The target was an HMA domain-containing protein from Mycobacteriaceae.

Target sequence: MSQQTFMVTGLHCQSCVRVVSGALTELPGVGAVEVDLDAEGASAVRVDTAAHLTTEQVRAALADEGDYIVVS

Starting nanobody, numbered sequentially along the chain: EVQLVESGGGVVQPGGSLRLSCAASGFPSIPPIMYWYRQAAGIERELIASITSGGATRYVDSVKGRFTISRDNSENTMYLQMNSLRAEDTGLYYCAALTFTLYTPNTFRAERYWGQGTLVTVSS

All structures and changes in binding described here came from computation, not from measurement.

The first mutant carried R109S, in the nanobody's CDR3 loop. In the starting design, which served as the template, R109 lay against the target's E34 and formed salt bridges with E34 and D48. The mutant ranked far worse, and the calculation could not place it on the target with confidence. Serine was probably too short to cover this acidic stretch of sheet, although there was no reliable structure in which to check that idea. R109 stayed.

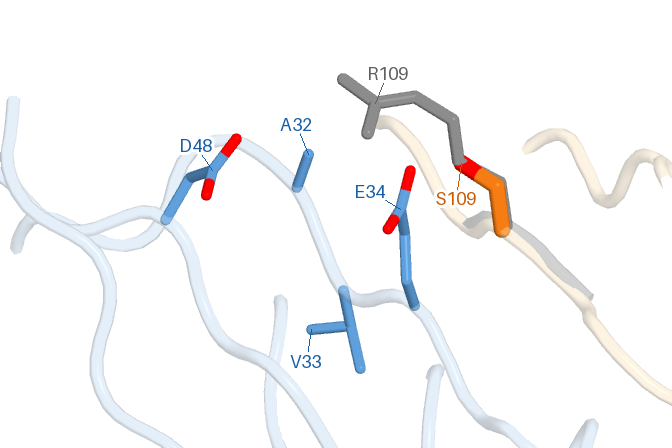
R109S beside target residues A32, V33, E34 and D48, with the old side chain in gray, the new one in orange and the target's residues in blue. These views use one predicted model apiece and draw its polar contacts as dashes; the text follows the consensus of the predictions, so the two can differ.

Y103L replaced a CDR3 tyrosine that only grazed the target's E34. This substitution was computed to be favorable, and the mutant became the template. Leucine made equally little contact with E34, and the binder's A110 stopped resting on the target's S21, so the contacts did not explain the gain.

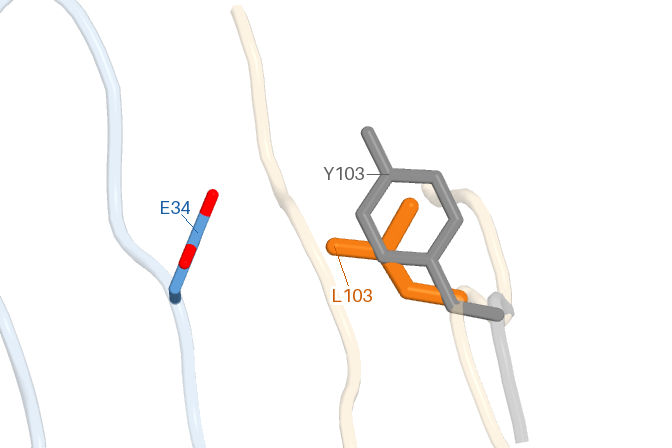
Y103L shown with the target's E34.

Further along CDR3, A110H changed an alanine whose backbone was hydrogen-bonded to that of the target's V33. The mutant came out behind in the prediction and was dropped. Histidine kept the backbone bond, pressed against R18, S21 and T25 on the target's helix, and hydrogen-bonded to S21 and the backbone of G22. The binder's F100 also gained contact with target residues Q14 and V17. However, the binder's Y35 lost its packing against the target's E26, and its R112 lost a hydrogen bond to the backbone of T25. The ring may have been too bulky for the site, making its new contacts at its neighbors' expense.

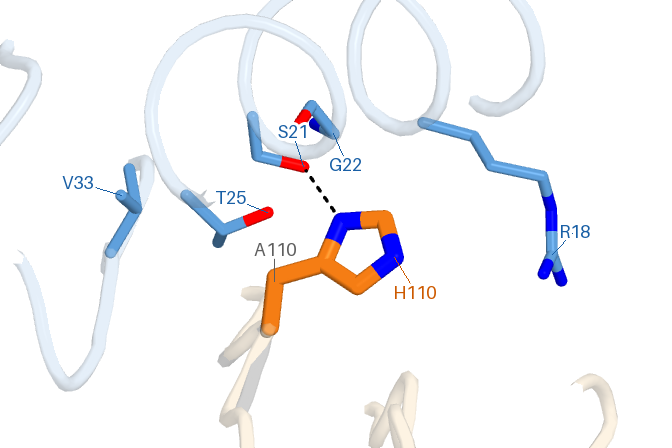
A110H among target residues R18, S21, G22, T25 and V33.

F108L altered a CDR3 phenylalanine that, in the template, touched the target's Q14, V17 and L37 and paired backbone to backbone with V35. It ranked higher and was carried forward alongside Y103L. Leucine preserved the V35 pairing and settled against V17 and R18 on the helix. Elsewhere, the backbone of the binder's P105 gained a hydrogen bond to the target's Q14, and A110 again rested on the target's S21. A smaller hydrophobic side chain probably let the loop sit more snugly against the helix.

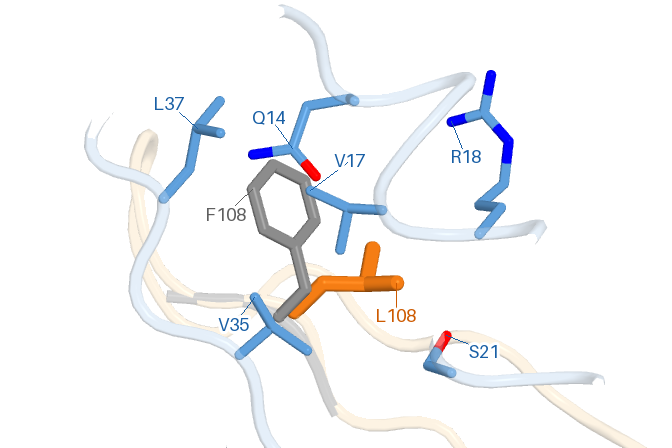
F108L with target residues Q14, V17, R18, S21, V35 and L37.

L103N put a polar amide in place of the leucine that brushed the target's E34. The calculation disfavored it, so leucine remained. Asparagine made a hydrogen bond to E34, but a salt bridge between R58, in the binder's CDR2, and the target's E26 disappeared. That loss may have outweighed the new bond, particularly as polar groups must give up bonds to water in order to pair with each other.

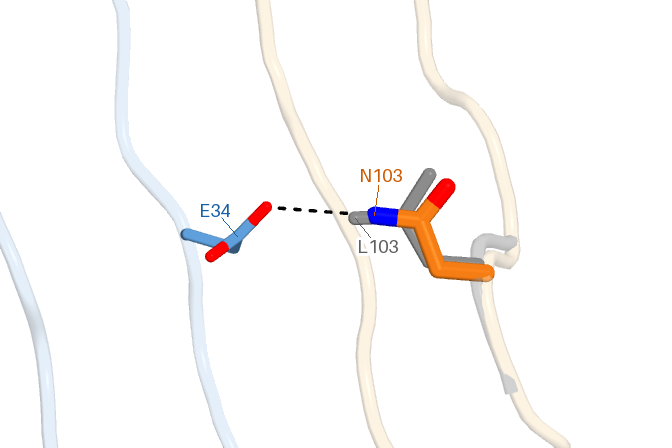
L103N next to E34 of the target.

In P105E, glutamate replaced the CDR3 proline whose backbone hydrogen-bonded to the target's Q14. The mutant ranked about level with the template and was not adopted. The bond to Q14 survived, which suggested that this contact did not depend on proline's rigid ring.

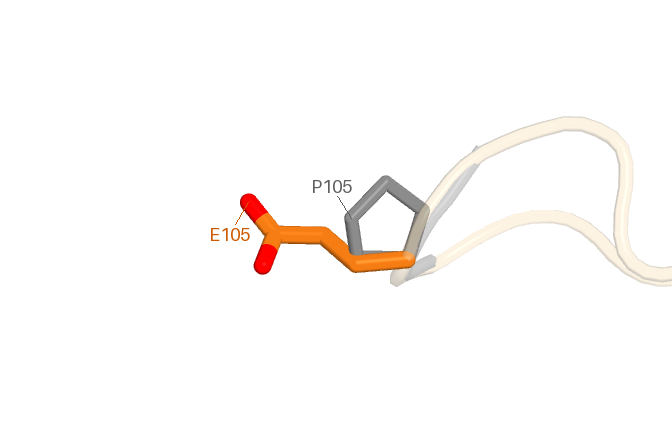
P105E, with no target residue near enough to be drawn.

R112L changed a CDR3 arginine that leaned on the target's T25, hydrogen-bonded to that residue's backbone, and paired its own backbone with that of G31. The mutant came out ahead in the prediction and became the new template. Leucine retained only the G31 pairing, so no added contact accounted for the result. One possibility is that holding a long, charged side chain against T25 had cost more in flexibility and lost hydration than it returned.

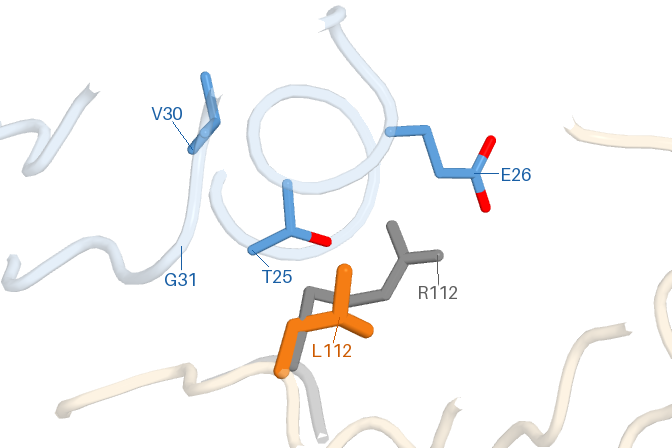
R112L near target residues T25, E26, V30 and G31.

L103K placed a positive charge where leucine had made glancing contact with the target's E34. The ranking was essentially unchanged, and the template kept L103. Lysine did form a salt bridge with E34, but ion pairs at a protein surface often yield little net benefit because water competes for the charges, and that may have been the case here.

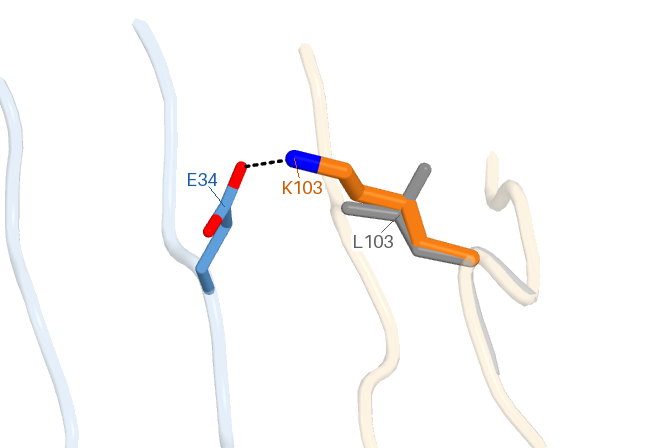
L103K together with target residue E34.

N106T exchanged one small polar residue for another at a CDR3 position whose backbone bonded to that of the target's L37. The calculation had no clear preference, and N106 was retained. Threonine made the same main-chain hydrogen bond, so the side chain seemed to matter little.

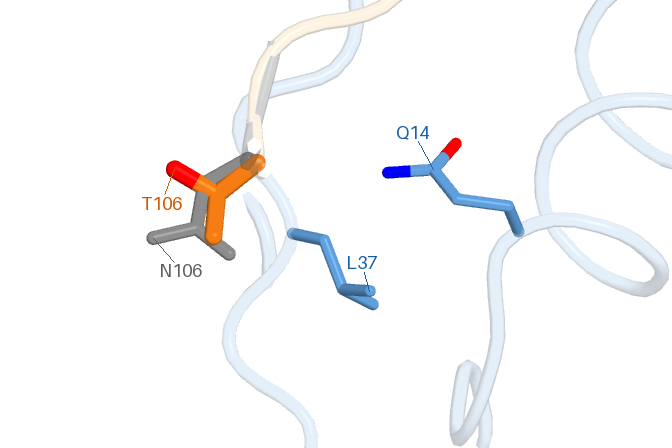
N106T alongside the target's Q14 and L37.

A110T enlarged the alanine that rested on the target's S21 and paired with the backbone of V33. It was computed to be roughly neutral and was not carried forward. Threonine maintained those contacts, while the binder's E111 slipped off the target's A32. There was apparently room for a small branched side chain, but no advantage in having one.

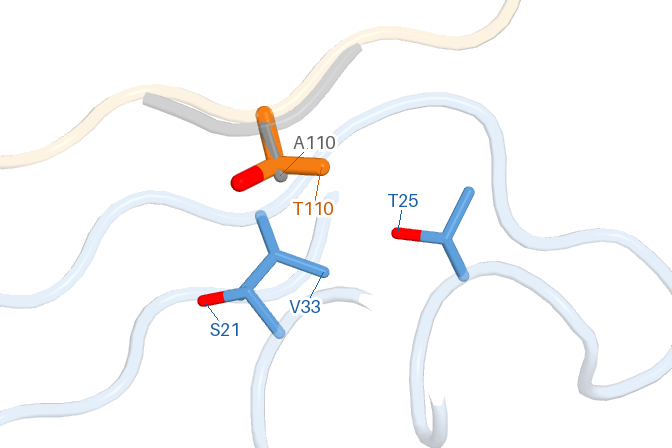
A110T with S21, T25 and V33 of the target.

R109H replaced the arginine that lay along the target's E34 and made salt bridges with E34 and D48. This mutant ranked about the same as the template, which kept its arginine. Histidine gave up the salt bridges but still packed against E34 and hydrogen-bonded to it. The binder's T107 also came to rest on E34, while its A110 and E111 lost their packing on the target's S21 and A32, respectively. Set beside the serine result, this suggested that a polar side chain large enough to cover E34 mattered more than the salt bridges themselves.

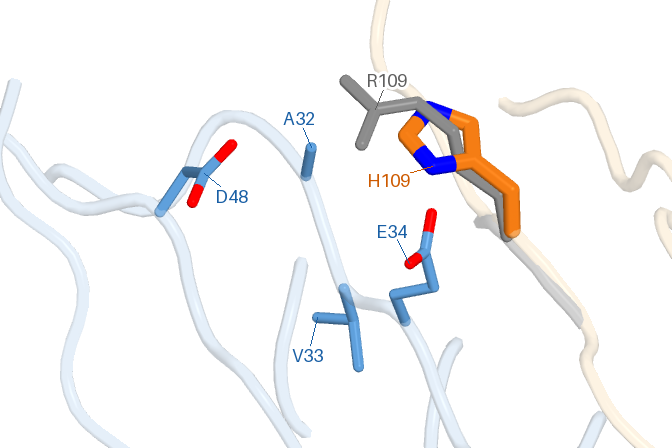
R109H beside target residues A32, V33, E34 and D48.

L112F introduced an aromatic ring where leucine engaged the target only through a backbone bond with G31. The mutant fell far behind in the prediction and was discarded. Phenylalanine kept that bond and added packing against the target's T25, while the neighboring binder residue E111 lost contact with A32 of the target. The rigid ring may have pushed this end of CDR3 out of position, though such modest contact changes did not fully explain so large a drop.

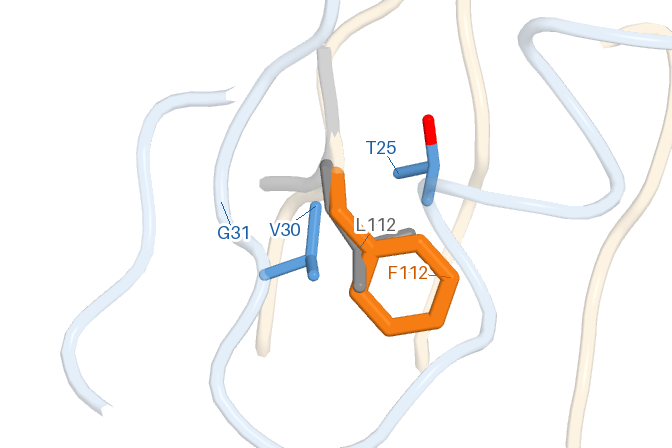
L112F near the target's T25, V30 and G31.

L103I swapped the leucine that skimmed the target's E34 for its isomer. The two designs came out about even, leaving the template as it was. Isoleucine had no lasting contact with the target, so leucine's light touch on E34 had probably contributed little.

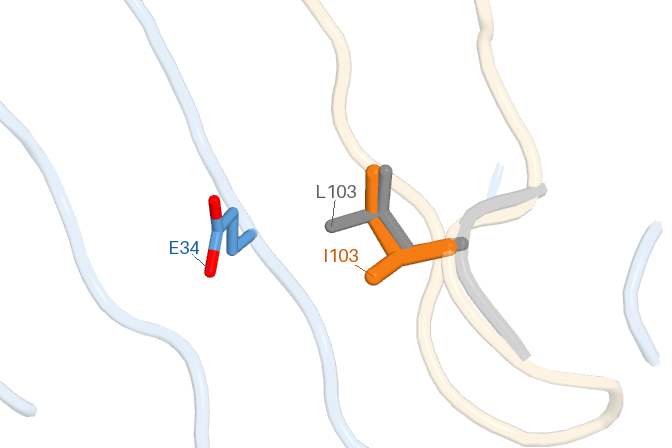
L103I shown with E34 of the target.

In CDR2, S53D added a negative charge at a serine that made no stable contact with the target. The substitution was neither favored nor disfavored to any clear degree, and serine stayed. Aspartate did not engage the target either, as would be expected of a position outside the interface.

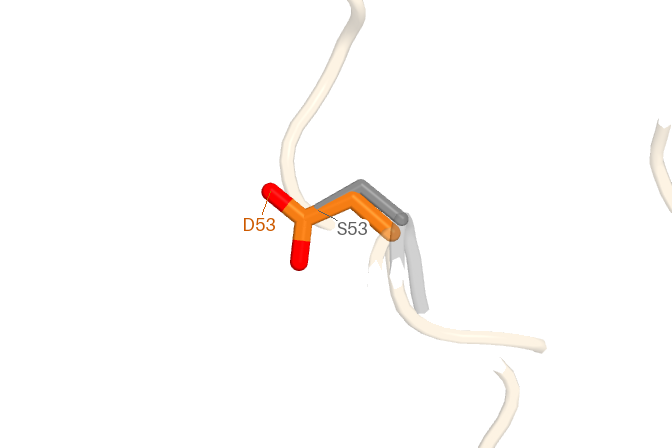
S53D, which had no target residue close enough to show.

L112H put histidine in place of the leucine whose main chain paired with the target's G31. It ranked lower, and L112 was kept. Histidine lay against the target's T25 and hydrogen-bonded to it, but the G31 pairing was lost. Arginine, phenylalanine and histidine had each touched T25 and each ranked below leucine, which hinted that a side chain held against T25 fitted poorly with this part of the loop.

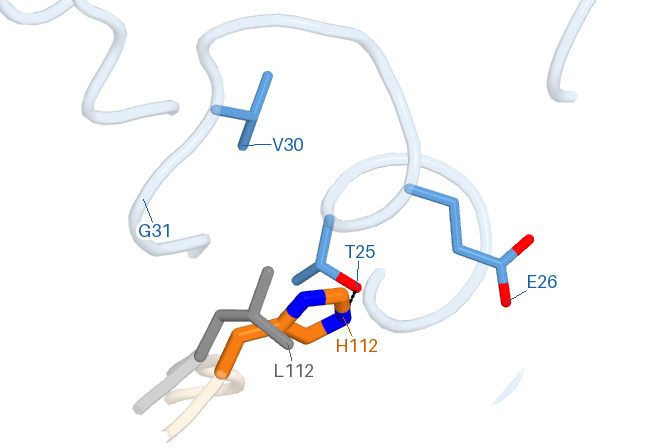
L112H among target residues T25, E26, V30 and G31.

L108W brought the largest aromatic side chain to the position where leucine sat against the target's V17 and R18 and paired with V35. The substitution was computed to be unfavorable and was left out. Tryptophan held on to V17 and the V35 backbone bond, but touched Q14 instead of R18. The binder also lost the contacts that had arrived with leucine: the bond from P105 to the target's Q14 and the packing of A110 on its S21. That reversal supported the idea that a large ring here kept the loop from settling against the helix.

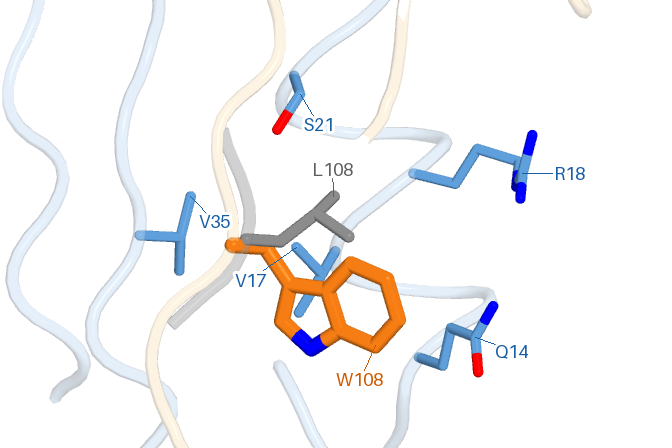
L108W with the target's Q14, V17, R18, S21 and V35.

N106Y substituted tyrosine for the asparagine that shared a backbone hydrogen bond with the target's L37. The ranking barely moved, and the template was unchanged. Tyrosine preserved the bond just as threonine had, again suggesting that this position worked through its main chain.

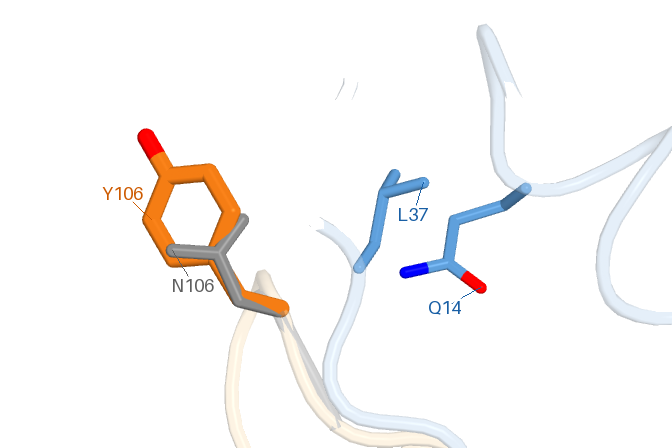
N106Y next to target residues Q14 and L37.

The best design overall carried Y103L/F108L/R112L. It ranked far better than the starting nanobody, and its interface was predicted with confidence.

Final sequence: EVQLVESGGGVVQPGGSLRLSCAASGFPSIPPIMYWYRQAAGIERELIASITSGGATRYVDSVKGRFTISRDNSENTMYLQMNSLRAEDTGLYYCAALTFTLLTPNTLRAELYWGQGTLVTVSS

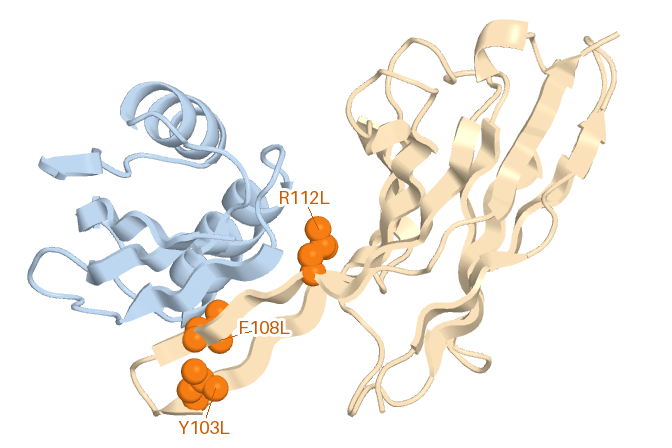
The whole final complex, with the target in pale blue, the binder in pale orange and the side chains that differ from the start as orange spheres.

Taken together, the predictions favored a binder whose CDR3 ran along the edge of the target's sheet, with binder positions 106, 108, 110 and 112 pairing backbone to backbone with the target's L37, V35, V33 and G31. Between them, T107 hydrogen-bonded to the target's D36 and E111 rested on its A32. On the target's helix, T25, R18 and Q14 were met by the binder's L98, F100 and the backbone of P105, respectively, while E26 was held by the binder's Y35 and R58. Of these supporting residues, only P105 was varied.

Among the side chains tried, the calculation preferred leucine to aromatic rings at 108, against the target's V17 and R18, and preferred it at 112 too. Position 110 suited a small residue such as alanine or threonine. Position 109 called for a sizable polar side chain able to lie on the target's E34, with arginine and histidine ranking alike. At 103, on the fringe of the interface, leucine, isoleucine and lysine were comparable, whereas tyrosine and asparagine ranked lower. Positions 53, 105 and 106 tolerated the substitutions made there.

The predictions argued most strongly against serine at 109 and phenylalanine at 112, and also against histidine at 110 or 112 and tryptophan at 108. Extra contacts alone were a poor guide, since several mutants gained a hydrogen bond or salt bridge without ranking higher. Better predicted binding seemed instead to come from side chains that fitted the available space and left the backbone pairing undisturbed.